# Designing a minibinder against a prophage antirepressor

The target is a prophage antirepressor from the Terrabacteria group.

Target sequence: MKTFNFKGLDFRVIERGGDPWFVAKDVCDVLGIRSDTVRAVLDADEVAETNPNSIGVASGGRNPLIINEPGLYSLILRSRKERAREFKRWVTHEVLPAIRQTENYVSPGGEGARHAPRSRGGDDGSGSGVL

Starting binder: MMSEKEVEKKVRKLIKEARKRYREYKKVLKKNGKPSDETYVAYSRLDDVMVELRMVIRKYGLKDKKLKREFKEVYKIYREVANLEIAYLLSQD

A model of the two together, with the target as the first chain:
């Protein structure tokens, strides 16, 4: 799991099936939208549940939602706030390239105490790969 | 709580409205020749209807086979429009 920071807000990214997936609550917090709308607006293949441990959260509640890259853009598209445009630019210019560069040039290193050992399993960037 | 007949009536109305909003989107897209801020506004109007339609179907269910098929057709069109608008959004760097 990798954690980025956008204007003081966490933005957590995990690998699933070789693709980057994003914690839906983090995206919703940035965009100023309610996280309970995620399943109403995204396709079934754009959203999934994950184990709380995979994002460094204690068990004891509902499983967190994660969304893939198409799902992320779908949520961004719906936000009319200036923050959404900044966030989109930051994701496309900083976050996704950083994930791709890490997968292409560096082994799964750079884990800190913040990362579970299992979460450093490589995201091959297949979902966010070369277009 | 809505009856099955009331749900079907509301779904039929929303599908009709979605098709109308899609026709408006197509007209604006043709006028501009490509996605633009104006096509985004037309998309957002279609999106509003599609979100309500999906929420109604998720909450109450839909048994009518013809309406299910019509919903799938409209949803496919909506996703194609949304994908086009996403591509435009990503080109705006």
């Amino acid at each position: 799991m990798k954690t980025f920071n956008f204007k003081g807000l966490d933005f957590r990214v995990i690998e699933r099936g070789g693709d980057p997936w994003f914690v839906a609550k983090d995206v919703c917090d940035v965009l100023g939208i309610r996280s309970d709308t995620v399943r109403a607006v995204l396709d079934a293949d754009e959203v999934a549940e994950t184990n709380p441990n995979s994002i460094g959260v204690a068990s004891g509640g509902r499983n967190p939602l994660i969304i893939n890259e198409p799902g992320l853009y779908s949520l961004i598209l719906r936000s009319r706030k200036e923050r959404a445009r900044e966030f989109k630019r930051w994701v496309t210019h900083e976050v996704l390239p950083a994930i791709r560069q890490t997968e292409n040039y560096v082994s799964p290193g750079g884990e800190g105490a913040r990362h579970a050992p299992r979460s450093r399993g490589g995201d091959d960037g297949s979902g966010s790969g070369v277009l | 709580m809505m009856s099955e007949k009331e749900v079907e009536k509301k779904v039929r109305k929303l599908i009709k409205e979605a098709r109308k909003r899609y026709r408006e989107y197509k007209k604006v897209l043709k006028k501009n020749g490509k996605p633009s801020d104006e096509t985004y506004v037309a998309y957002s109007r279609l999106d509003d209807v599609m979100v309500e339609l999906r929420m109604v179907i998720r909450k109450y269910g839909l048994k009518d086979k013809k309406l299910k098929r019509e919903f799938k057709e409209v949803y496919k069109i909506y996703r194609e429009v949304a994908n086009l608008e996403i591509a435009y959004l990503l080109s705006q760097d």

All structures and outcomes here are computed, with no laboratory measurement behind them.

## Candidate 1

Problem: Do the binder edits Y43L, R58V, R79K and I86M damage the interface?

Solution: Yes, predicted binding suffers, so the starting binder remains the working design. Its Tyr43, Arg58 and Ile86 rest on target Leu77, Arg39 and Tyr73/Ser74 respectively, while its Arg79 forms salt bridges with target Asp43 and Glu46. The candidate cannot be placed reliably, leaving the cause open.

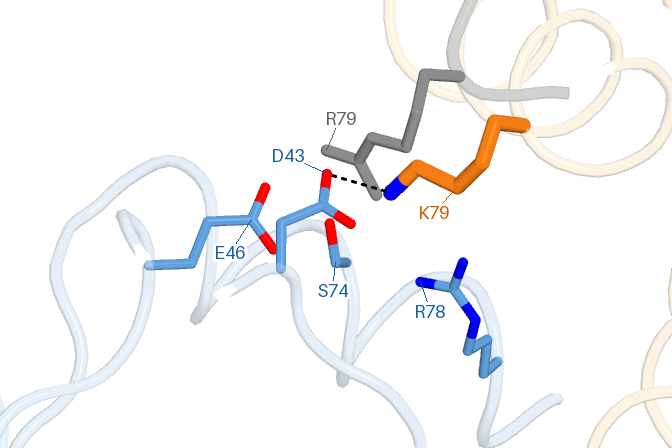
R79K near target Asp43 and Glu46, with the old side chain gray, the new one orange and target residues blue. The close-ups each come from a single predicted structure, whose polar contacts are dashed; the text goes by what most predictions agree on, which may be fewer bonds.

## Candidate 2

Problem: Do Y40W, R79K and L90Q leave affinity intact?

Solution: No, predicted affinity drops, and no dependable pose emerges. Tryptophan lacks the hydroxyl with which binder Tyr40 can hydrogen-bond to the backbone of target Leu77, and glutamine may suit target Tyr73 less well than the nonpolar leucine.

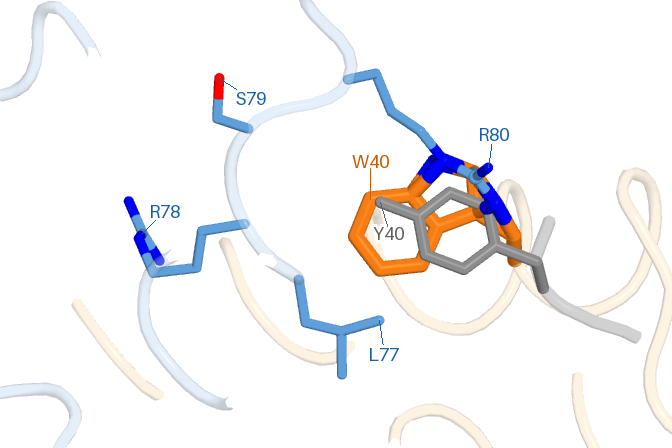
Y40W near target Leu77 and Arg80.

## Candidate 3

Problem: Do Y40F, R54F, I86H and L90F compromise binding?

Solution: Yes, modelled binding is weaker and the pose uncertain. Phenylalanine side chains cannot reproduce the hydrogen bonds from binder Tyr40 and Arg54 to the target backbone at Leu77 and Ala40/Leu42, which may explain the decline.

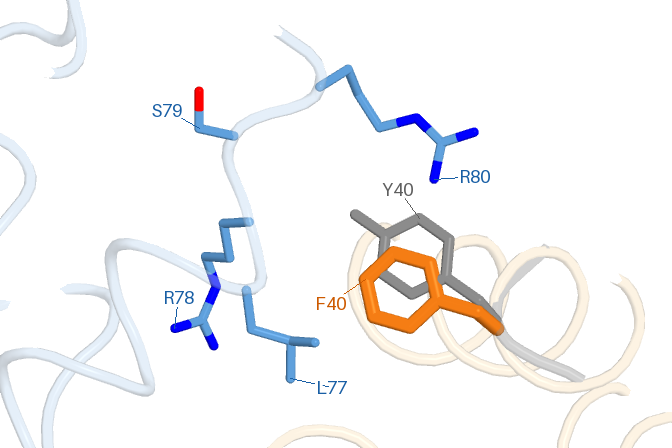
Y40F near target Leu77 and Arg80, with the candidate laid onto the earlier pose.

## Candidate 4

Problem: Do D37E, V41D and A82V improve binding?

Solution: Yes, predicted binding improves greatly, and this becomes the working design. On the binder's second helix, Asp41 forms a salt bridge with target Arg80, where valine has no lasting contact. Binder Glu37 only brushes Arg80, and Val82 grazes target Ser74 and Leu77. The new charge pair is the likeliest explanation, though no edit is tested alone.

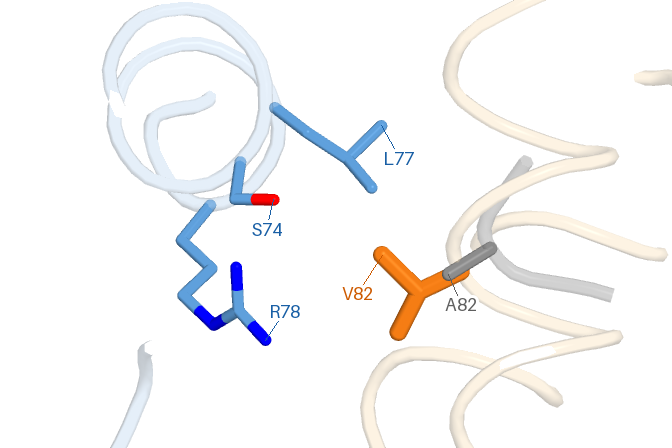
A82V near target Ser74, Leu77 and Arg78.

## Candidate 5

Problem: Do R54Y, M55Q and E85M damage the interface?

Solution: Yes, predicted binding suffers badly. Binder Arg54 hydrogen-bonds to the target backbone from Arg39 through Leu42, whereas tyrosine keeps only the Arg39 bond. Binder Gln55 also gives up methionine's packing on target Ala40, while Met85 stays against target Leu77. The loosened hold around target Ala40 is a plausible cause.

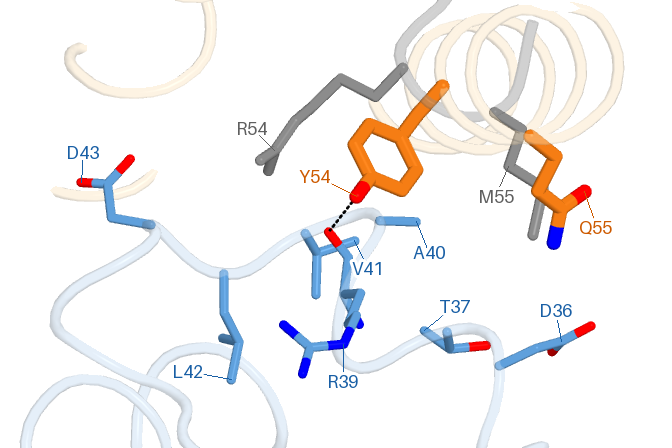
R54Y and M55Q beside the target stretch from Asp36 to Asp43.

## Candidate 6

Problem: Do Y43W, Y78F, E85A and D93S leave affinity intact?

Solution: No, predicted affinity drops sharply. Binder Phe78 loses tyrosine's hydrogen bond to target Arg78, and Ser93, at the binder's tip, loses aspartate's salt bridge with target Lys88. Binder Trp43 and Ala85 still meet target Leu77, and Trp43 adds contact with Arg78, but this apparently cannot compensate.

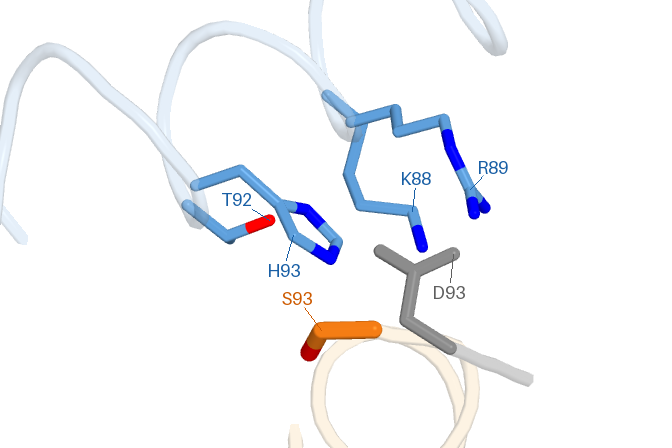
D93S near target Lys88 and His93.

## Candidate 7

Problem: Do D41E, D47E and L89A compromise binding?

Solution: Yes, severely in the prediction, with no trustworthy pose. Longer acids might misalign the salt bridges to target Arg80 and Arg78. Alanine also removes most of binder Leu89, which lies against target Leu77 and Lys88.

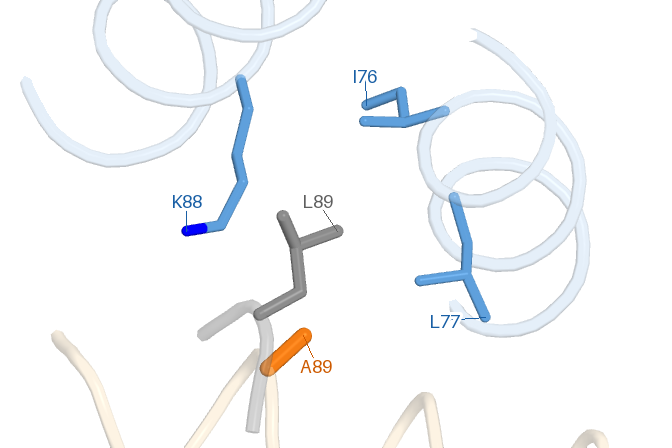
L89A near target Ile76, Leu77 and Lys88.

## Candidate 8

Problem: Do Y40L, D41W and R79Q improve binding?

Solution: No, predicted binding declines steeply. Binder Leu40 only skims target Leu77, losing tyrosine's backbone hydrogen bond, and Trp41 forfeits the salt bridge with target Arg80. Binder Gln79 hydrogen-bonds to target Asp43 but loses the bridge to Glu46. Losing both charge pairs probably contributes.

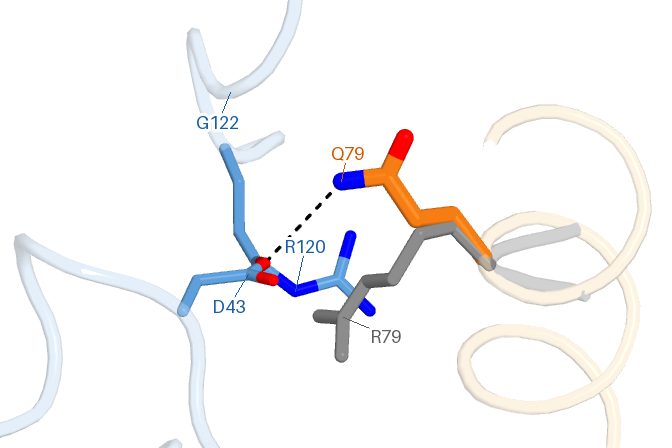
R79Q near target Asp43 and Arg120, with the old binder laid onto the new pose.

## Candidate 9

Problem: Do S44T, I86V and L90A damage the interface?

Solution: Yes, predicted binding suffers heavily. Binder Val86 and Ala90 still touch target Tyr73 but lose target Ser74 and Lys88 respectively. Binder Thr44 loses serine's faint contact with target Arg80, and the salt bridge from binder Asp41 to Arg80 disappears too. That broken bridge or the much smaller side chain at binder position 90 could be responsible.

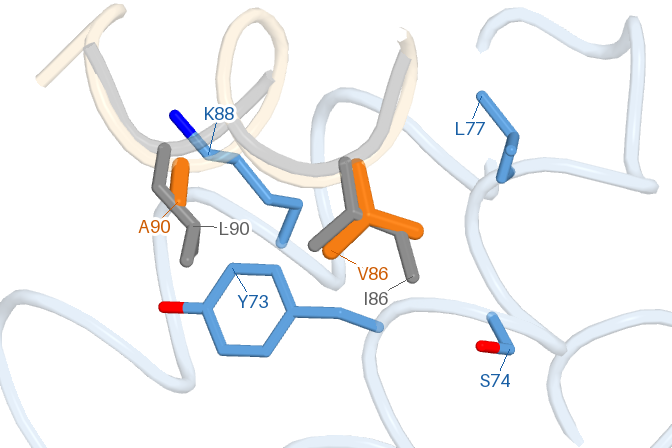
I86V and L90A near target Tyr73, Ser74 and Lys88, with the old binder laid onto the new pose.

## Candidate 10

Problem: Do D47A, R58L and L89F leave affinity intact?

Solution: Predicted affinity actually increases, making this the working design. Binder Leu58 removes a positive charge beside target Arg39 and packs against both Arg39 and Ala40. The larger Phe89, on the binder's third helix, reaches target Ile76 as well as Leu77 and Lys88. Binder Ala47 surrenders the salt bridge with target Arg78, but binder Asp48 takes it over. Less repulsion and fuller packing plausibly combine.

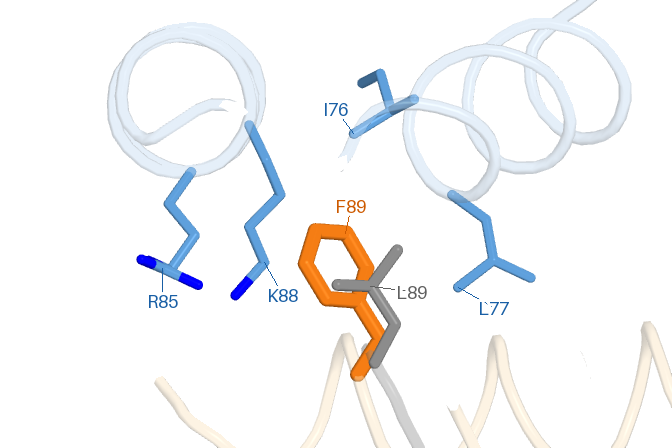
L89F near target Ile76, Leu77 and Lys88.

## Candidate 11

Problem: Do L58V, F89W and L90F compromise binding?

Solution: Yes, modelled binding is weaker. Binder Val58 seems too short to reach target Arg39 and Ala40. Binder Trp89 keeps its backbone hydrogen bond to target Lys88 but loses the packing on Ile76, Leu77 and Lys88, perhaps because it is too bulky. Binder Phe90 picks up Ile76 and Lys88, apparently without making good the loss.

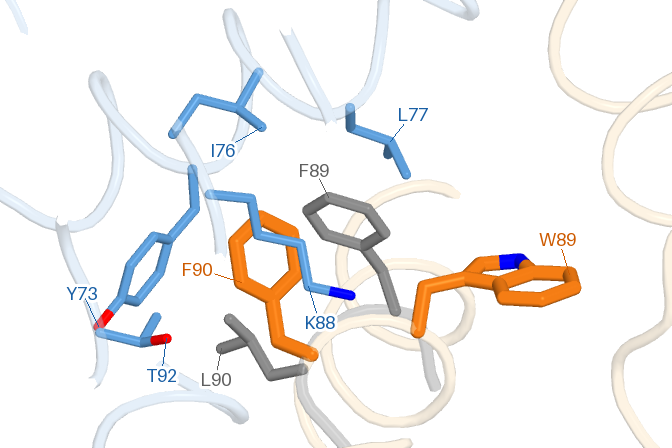
F89W and L90F near target Tyr73, Ile76 and Lys88, with the old binder laid onto the new pose.

## Candidate 12

Problem: Do S44T, A47K and R79I improve binding?

Solution: No, predicted binding is far weaker and the placement unreliable. Binder Lys47 would put positive charge beside target Arg78, and Ile79 cannot form arginine's salt bridges with target Asp43 and Glu46. Either could hurt, as could S44T, which candidate 9 shares.

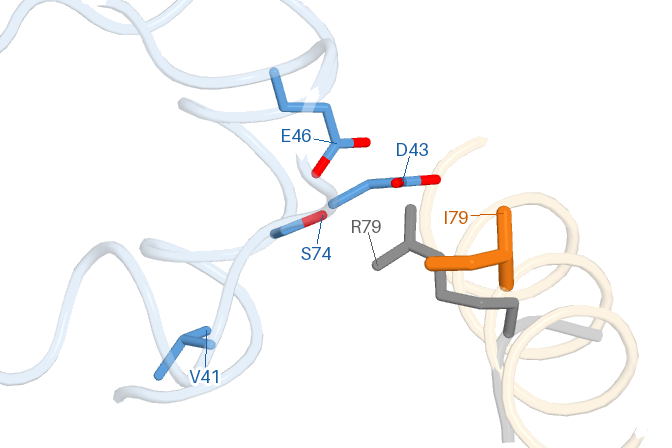
R79I near target Asp43 and Glu46.

## Candidate 13

Problem: Do R54K, K68A and E85Q damage the interface?

Solution: No, binding likely holds, and the working design stays as it is. Binder Lys54 preserves arginine's hydrogen bonds to the backbone of target Arg39 and Leu42, suggesting that either long, positive donor will serve. Binder Gln85 still lies on target Leu77, and binder position 68 has no lasting target contact.

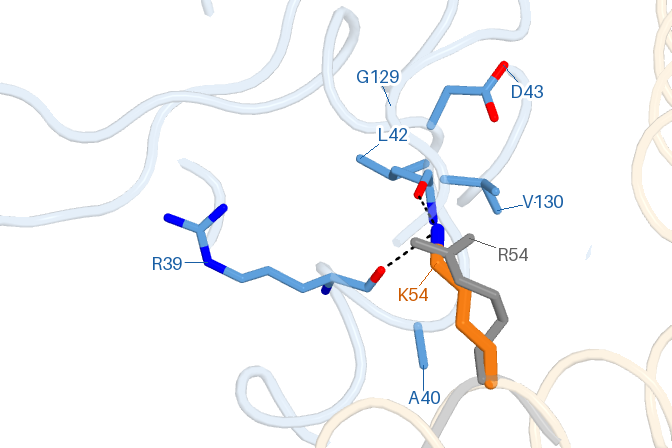
R54K near target Arg39, Ala40 and Leu42.

## Candidate 14

Problem: Do D41V, A47D, L58R and V82A leave affinity intact?

Solution: No, predicted affinity falls sharply, and no convincing pose is found. These edits restore four starting residues, removing the acid paired with target Arg80 and returning a positive charge beside target Arg39. The result is consistent with candidates 4 and 10 but singles out no edit.

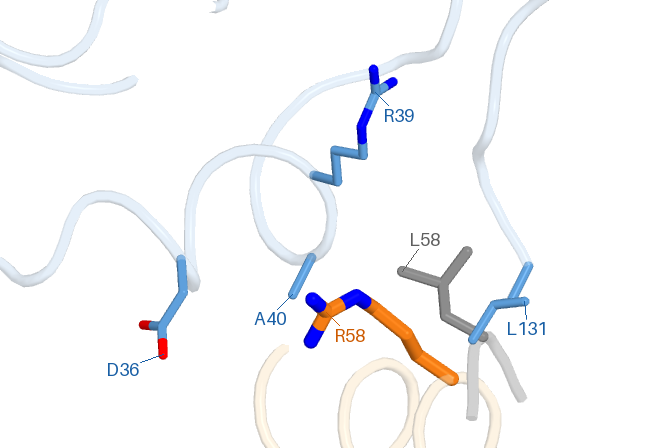
L58R near target Arg39 and Ala40.

## Candidate 15

Problem: Do R54L, Y75Q and Y78F compromise binding?

Solution: Yes, greatly in the prediction, and the pose is uncertain. Leucine's side chain cannot donate binder Arg54's hydrogen bonds to the target backbone, and glutamine may fail to match binder Tyr75's packing and hydrogen bond at target Asp43. Binder Tyr78 by now only grazes target Val41, making it a less obvious suspect.

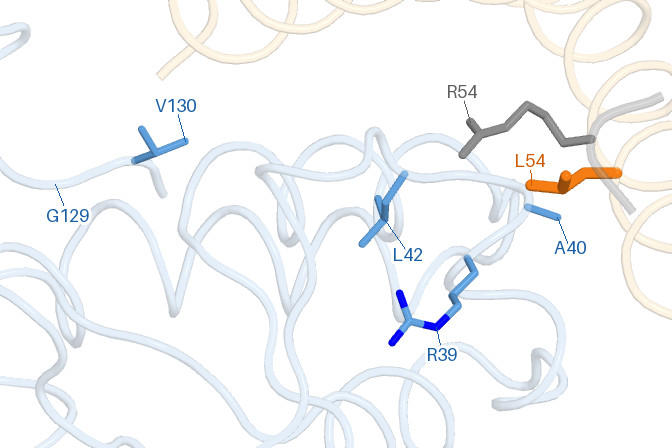
R54L near target Arg39, Ala40 and Leu42.

## Candidate 16

Problem: Do K9E, V11S, V74I and E85I improve binding?

Solution: Yes, predicted binding improves, and this becomes the working design. Of the edited residues, only Ile85 steadily touches the target, offering Leu77 a nonpolar partner in place of an acid. Meanwhile, binder Glu37, Tyr40 and Asp41 engage target Lys81, as contacts with target Arg80 and Tyr40's hydrogen bond fall away. The contacts do not reveal which edit drives this rearrangement or the gain.

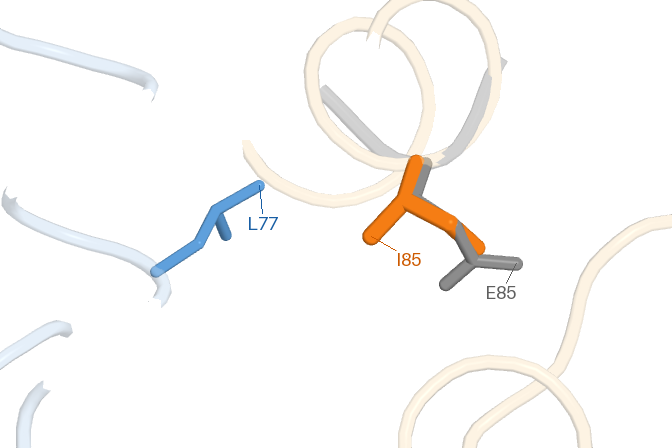
E85I beside target Leu77.

## Candidate 17

Problem: Do K68R, N83K and I86V damage the interface?

Solution: No, binding likely holds, and the working design is unchanged. Binder positions 68 and 83 have no lasting target contact, and Val86 covers target Tyr73 and Leu77 as isoleucine does. This hints that I86V is not the main problem in candidate 9.

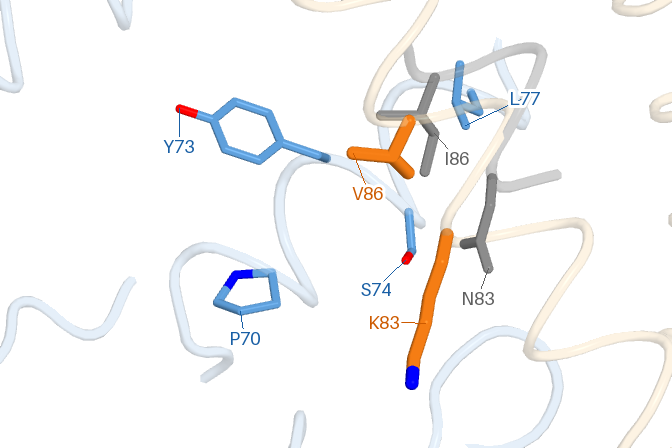
I86V and N83K near target Tyr73, Ser74 and Leu77.

## What this target wants

The best design is candidate 16, which also carries the edits of candidates 4 and 10. It has a confidently modelled interface and far stronger predicted binding than the start.

Final binder: MMSEKEVEEKSRKLIKEARKRYREYKKVLKKNGKPSEETYDAYSRLADVMVELRMVILKYGLKDKKLKREFKEIYKIYREVVNLIIAYFLSQD

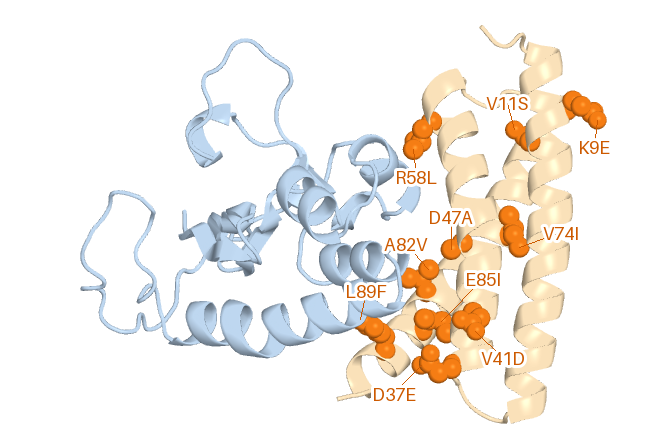
The final complex, with the target pale blue, the binder pale orange and side chains that differ from the start as orange spheres.

Because edits come in groups, each preference is an inference. The predictions favor nonpolar packing around target Tyr73, Ile76 and Leu77, supplied by binder Tyr40, Tyr43, Ile85, isoleucine or valine at 86, Phe89 and Leu90. Binder Leu58 suits target Arg39 and Ala40.

They also favor complementary charges: binder Glu37 and Asp41 near target Lys81, binder Asp48 at target Arg78, binder Asp93 at target Lys88 and Arg89, and binder Arg79 at target Asp43 and Glu46. Binder Tyr75 hydrogen-bonds to target Asp43, and arginine or lysine at binder position 54 holds the target backbone around Arg39 and Leu42.

The predictions argue against positive charge at binder positions 47 and 58, uncharged residues at 41, 54, 79 and 93, alanine at 89 or 90, and tryptophan at 89.